# Designing a minibinder against a DUF2141 protein

The target is a DUF2141 domain-containing protein from Bacteroidota. Its site spans strands and loops, with aromatic and methionine side chains bordered by charged ones.

Target sequence: MKIIHSLFLIIFLSVNGFAQKMIATPIGQPQIVYSENGIIVSSQLTECQNLDRDEKMTYNILTLTNNNNVPATLKMRQDSYYNDKCYTCENDEYTFTFNLGASESKQGSCYGDTNPALSVFHSMKDGYYKEVLTDLKMNIVRLN

Starting binder sequence: MDEDMTLEEFLALLEKSDGGEEAFRGFLRLLHRAPQVTTEEEREEIQQMFDAFFEYAKEQAKKQ

The 64-residue binder meets the site mainly through helices 2 and 3. Each mutant is built on, and compared with, the best design so far, called the working design. Edited residues always belong to the binder. All structures and binding outcomes here are computed, not measured.

## The faces of helices 2 and 3

Let's talk about Leu28 to Asn with Gln47 to Arg. Leu28 rests against target Tyr82, Tyr87 and Phe121, and Gln47 against target Arg53. The pair badly hurts predicted binding, leaving no reliable placement for the binder. A polar amide among aromatic rings and an arginine facing another arginine are both plausible causes.

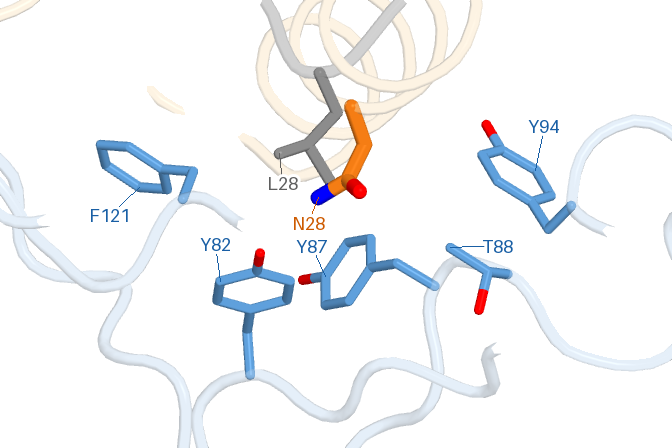
Leu28 to Asn near target Tyr82, Tyr87 and Phe121, with the old side chain gray, the new one orange and target residues blue. Each close-up shows one of several predicted models, with close polar atoms joined by dashes; only those that persist from model to model count as bonds in the text.

Next come Phe24 to Trp and Leu31 to Phe. Phe24 touches target Tyr82, Tyr87, Phe121, Tyr129 and Glu131, while Leu31 touches target Phe121. When you put these edits into the binder, predicted affinity falls sharply. Both positions keep their partners and Phe31 adds target Tyr59, but binder Leu28 loses target Phe121. The larger rings may crowd a snug patch.

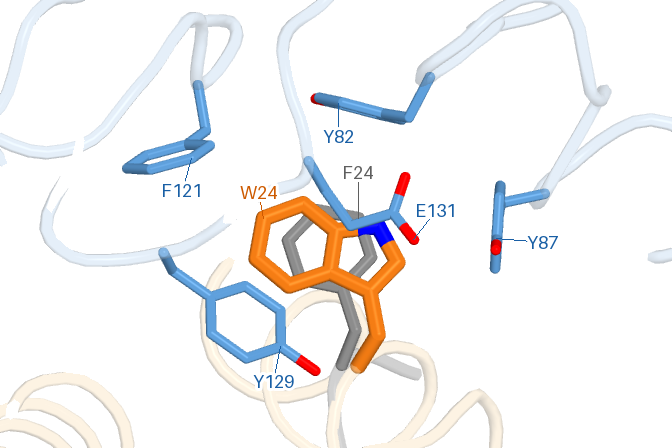
Phe24 to Trp among target Tyr82, Tyr87, Phe121 and Tyr129.

On helix 3, Phe54 lies against target Glu55, Met57 and Met124, and Ala57 against target Met124 and Tyr129. Following Phe54 to Asn and Ala57 to Leu, the binder is predicted to bind much more weakly. Asn54 only grazes target Arg53 and Glu55, and Leu57 keeps just target Tyr129. Uncovering the methionines probably costs hydrophobic packing.

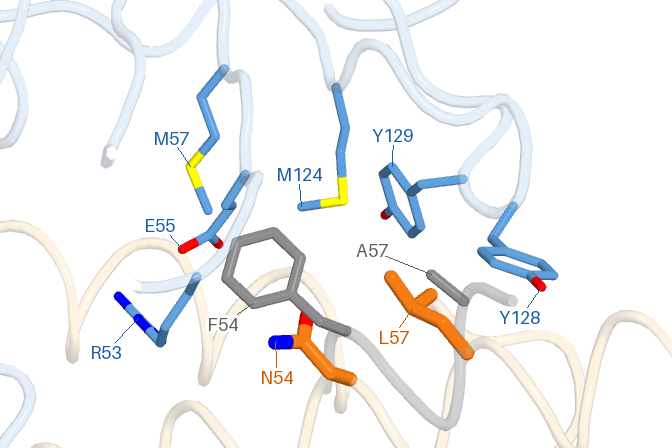
Phe54 to Asn and Ala57 to Leu near target Met57, Met124 and Tyr129.

## The target's tyrosine loop and the ends of helix 2

Consider Ala61 to His, late in helix 3, where alanine just brushes target Tyr128. It helps predicted binding, and this mutant becomes the working design. His61 settles against that tyrosine, probably because a ring offers more surface than a methyl group. Elsewhere, binder Glu44 gains a salt bridge to target Arg53, while binder Gly20 loses a backbone hydrogen bond to target Tyr129.

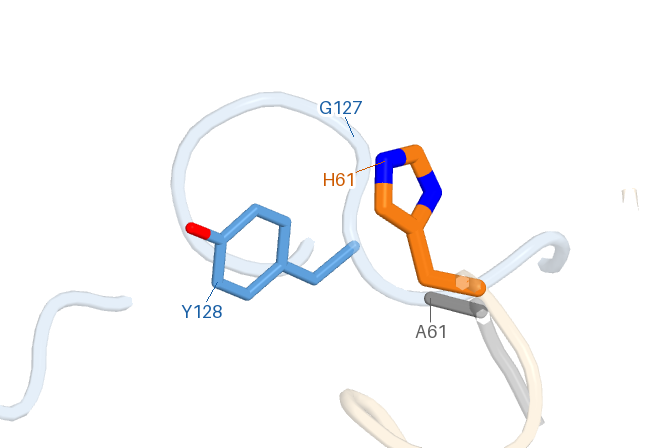
Ala61 to His beside target Gly127 and Tyr128.

The backbone of binder loop residue Gly19 hydrogen-bonds to target Lys130, and Ala57 touches target Tyr129. When you introduce Gly19 to Tyr and Ala57 to Lys, modelled affinity drops steeply. Lys57 gains a salt bridge to target Glu131, but Tyr19 finds no lasting partner and binder Phe24 loses target Tyr129. One or both positions may need to stay small.

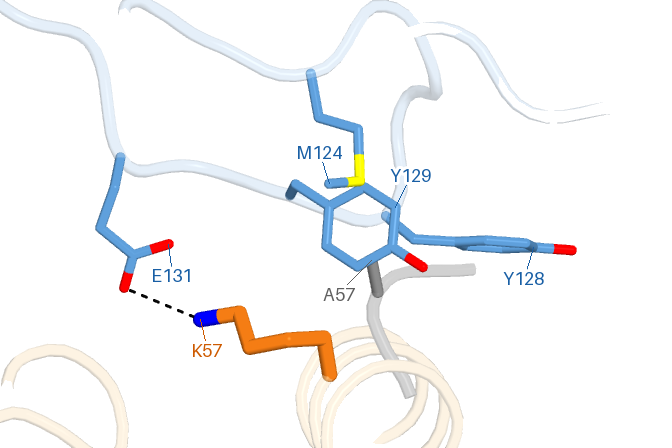
Ala57 to Lys near target Tyr129 and Glu131.

Pro35 in helix 2 meets target Pro116, and Phe53 in helix 3 meets target Met124 and Tyr129. Following Pro35 to Phe and Phe53 to Ser, predicted binding is far weaker, with no dependable bound arrangement. Removing one ring may leave a gap, while adding the other may cause crowding.

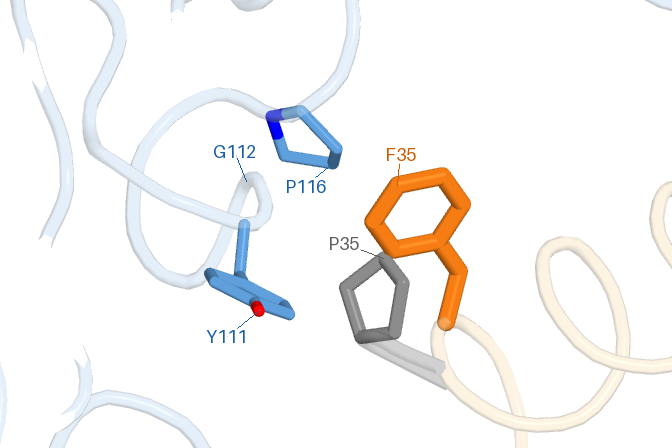
Pro35 to Phe, laid onto the earlier design's pose, near target Tyr111, Gly112 and Pro116.

Now take Pro35 to Met with Lys58 to Asp. The old residues touch target Pro116 and Tyr128, respectively. The pair greatly hurts computed binding. Met35 keeps its partner, but Asp58 makes no stable contact. Aspartate lacks lysine's long hydrocarbon stem, which may matter beside a ring, though either edit could be responsible.

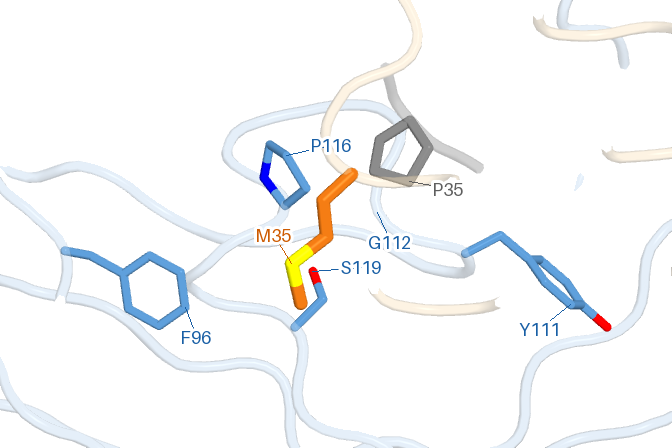
Pro35 to Met near target Phe96, Tyr111 and Pro116.

## Helix 1, the rim and the aromatic center

Ala12, on helix 1, has no regular partner on the target. When you put Ala12 to Glu into the binder, predicted affinity roughly holds. Glu12 also stays clear of the target, which likely explains the result. The working design keeps alanine.

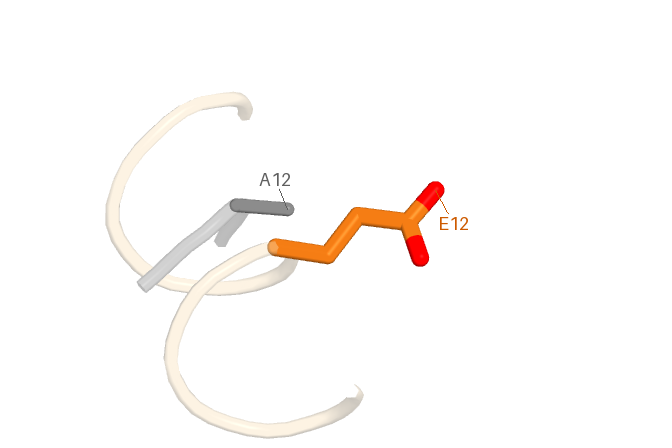
Ala12 to Glu, with no target residue close enough to draw.

In helix 2, Glu21 forms a salt bridge with target Lys85, and Phe27 touches target Met57, Phe121 and Met124. Following Glu21 to Arg and Phe27 to Tyr, the binder is expected to bind far more weakly, and it cannot be placed with confidence. The reversed charge may repel the lysine, and the hydroxyl may suit its nonpolar surroundings poorly.

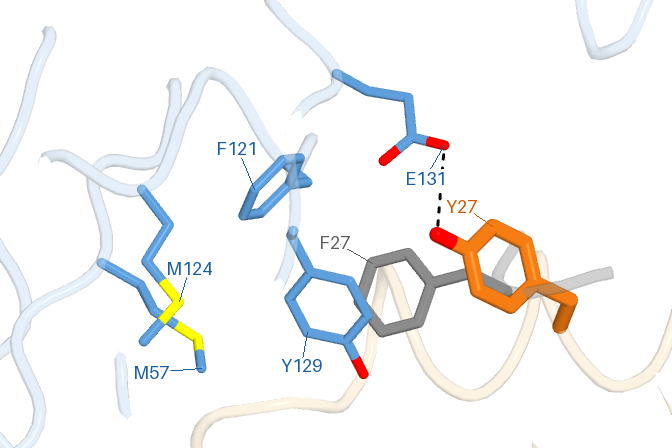
Phe27 to Tyr near target Met57, Phe121 and Met124.

Let's talk about His61 to Val, which replaces the ring lying against target Tyr128. It hurts predicted binding. Val61 still reaches the tyrosine, but its short, branched side chain probably covers it less well. Binder Glu44 and Gln47 also lose their polar links to target Arg53 and Glu55.

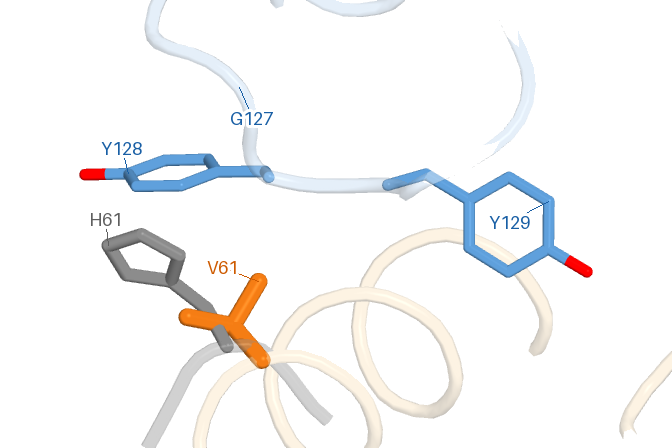
His61 to Val beside target Gly127, Tyr128 and Tyr129.

Glu21 to Phe replaces the acid paired with target Lys85. When you make this edit alone, computed affinity falls. Phe21 leans on target Lys85 and Tyr87, but that packing apparently cannot make up for the salt bridge.

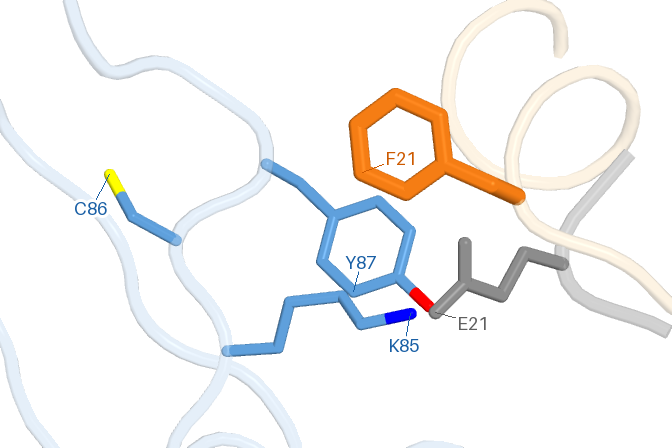
Glu21 to Phe near target Lys85, Cys86 and Tyr87.

Pro35 adjoins target Pro116, and Tyr56 in helix 3 lies against target Tyr129. Following Pro35 to Val and Tyr56 to Ile, modelled binding is much weaker. Val35 touches target Gly112 and Pro116, whereas Ile56 loses touch with the target. The missing ring contact may explain this, although every mutant that replaces Pro35 also fares badly.

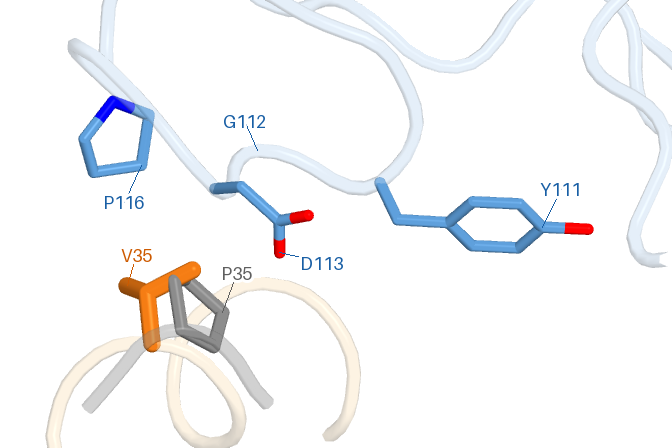
Pro35 to Val near target Gly112 and Pro116.

Consider Phe24 to Tyr with Phe54 to Ile. Phe24 sits in the target's aromatic cluster, and Phe54 spans target Glu55, Lys56, Met57 and Met124. The edits severely hurt predicted binding. The binder shifts, with Tyr24 retaining only target Tyr129 and Ile54 only target Met124. One or both phenylalanines probably help set its orientation.

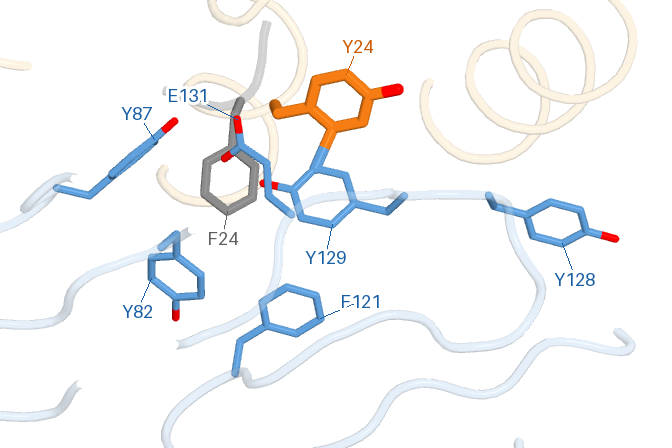
Phe24 to Tyr with target Tyr82, Tyr87, Phe121 and Tyr129.

Phe27 to Leu shrinks the side chain bridging target Met57, Phe121 and Met124. When you put it into the binder, predicted affinity falls. Leu27 merely skims target Met124, suggesting that hydrophobicity is not enough without the ring's reach.

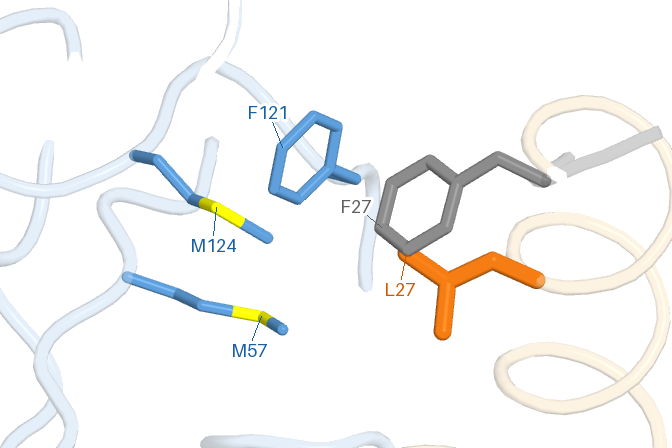
Phe27 to Leu near target Met57, Phe121 and Met124.

## Around the site's charged border

Binder Glu21 pairs with target Lys85. Binder Arg25 sits near that same positive charge, resting on target Tyr87 and hydrogen-bonding to its backbone. Following Glu21 to Asp and Arg25 to Phe, the binder is predicted to bind more strongly, and both edits join the working design.

Asp21 keeps the salt bridge and adds a hydrogen bond to target Tyr87, despite approaching the like charge of target Glu131. Phe25 lies against target Lys85 and Tyr87. Relieved repulsion, ring packing and the new hydrogen bond may all contribute, so neither edit can take sole credit.

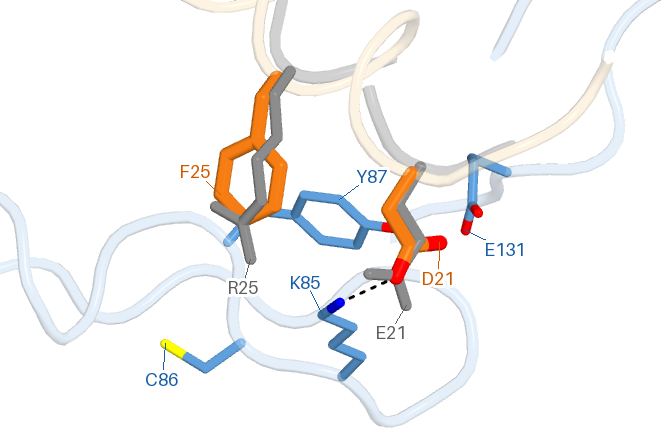
Glu21 to Asp and Arg25 to Phe near target Lys85, Tyr87 and Glu131.

Let's talk about His32 to Arg with Gln47 to Arg. His32 in helix 2 touches target Glu93, while Gln47 touches target Arg53 and hydrogen-bonds to target Glu55. The pair leaves predicted binding about the same and is not kept. Arg32 gains a salt bridge to target Glu93 and contact with target Tyr94, but Arg47 loses the hydrogen bond and faces a like charge. These effects may cancel.

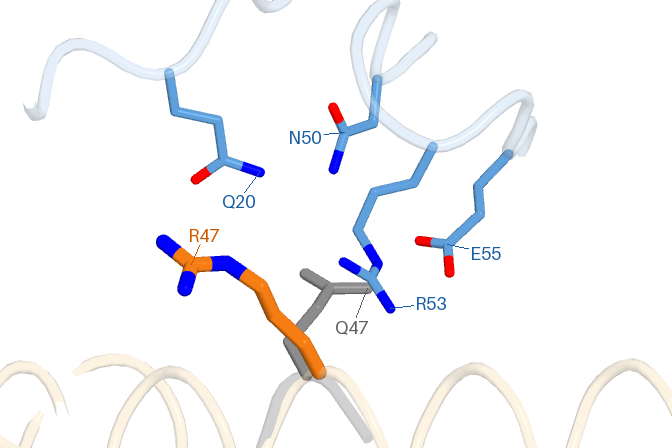
Gln47 to Arg near target Asn50, Arg53 and Glu55.

Arg29 in helix 2 forms a salt bridge with target Glu93, and Ala57 touches target Tyr129. When you introduce Arg29 to His and Ala57 to Tyr, predicted affinity falls sharply. His29 only brushes target Glu93 and Tyr94, and Tyr57 gains no new partner. The lost salt bridge, the added bulk or both may be responsible.

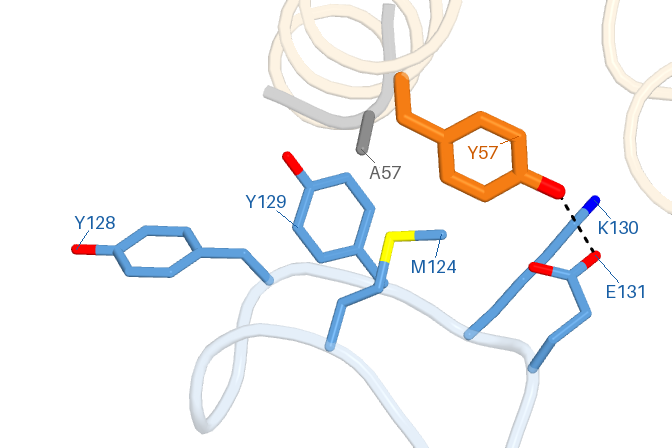
Ala57 to Tyr near target Met124, Tyr128 and Tyr129.

## The whole interface

The best design overall carries Glu21 to Asp, Arg25 to Phe and Ala61 to His. It is predicted to bind better than the start, with a confidently modelled interface.

Final binder sequence: MDEDMTLEEFLALLEKSDGGDEAFFGFLRLLHRAPQVTTEEEREEIQQMFDAFFEYAKEQHKKQ

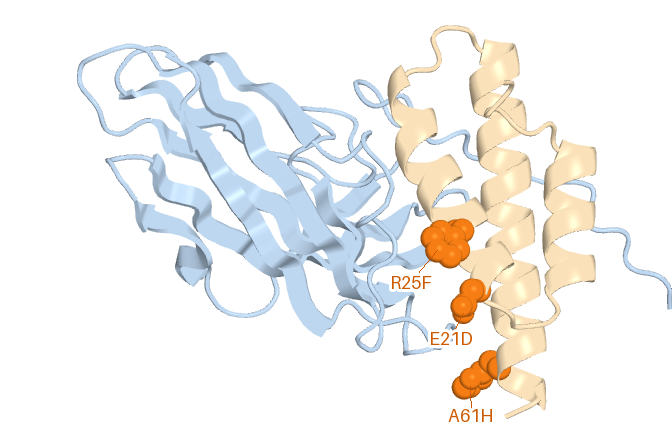
The final complex, with the target pale blue, the binder pale orange and side chains that differ from the start as orange spheres.

The predictions favor a closely fitted hydrophobic center: binder Phe24, Phe27, Leu28 and Leu31 on helix 2, with Phe53, Phe54 and Tyr56 on helix 3. Only Phe27 is tested alone, so the evidence for the others is less direct. At the rim, they favor an acid at binder position 21 facing target Lys85, together with Phe25 against target Tyr87, and a histidine ring at 61 against target Tyr128.

They argue against shrinking, enlarging or adding polarity to the central side chains, and against giving up the salt bridge at position 21. On the weaker evidence of paired edits, they also favor keeping binder Pro35, Lys58 and Arg29, and avoiding bulk at positions 19 and 57.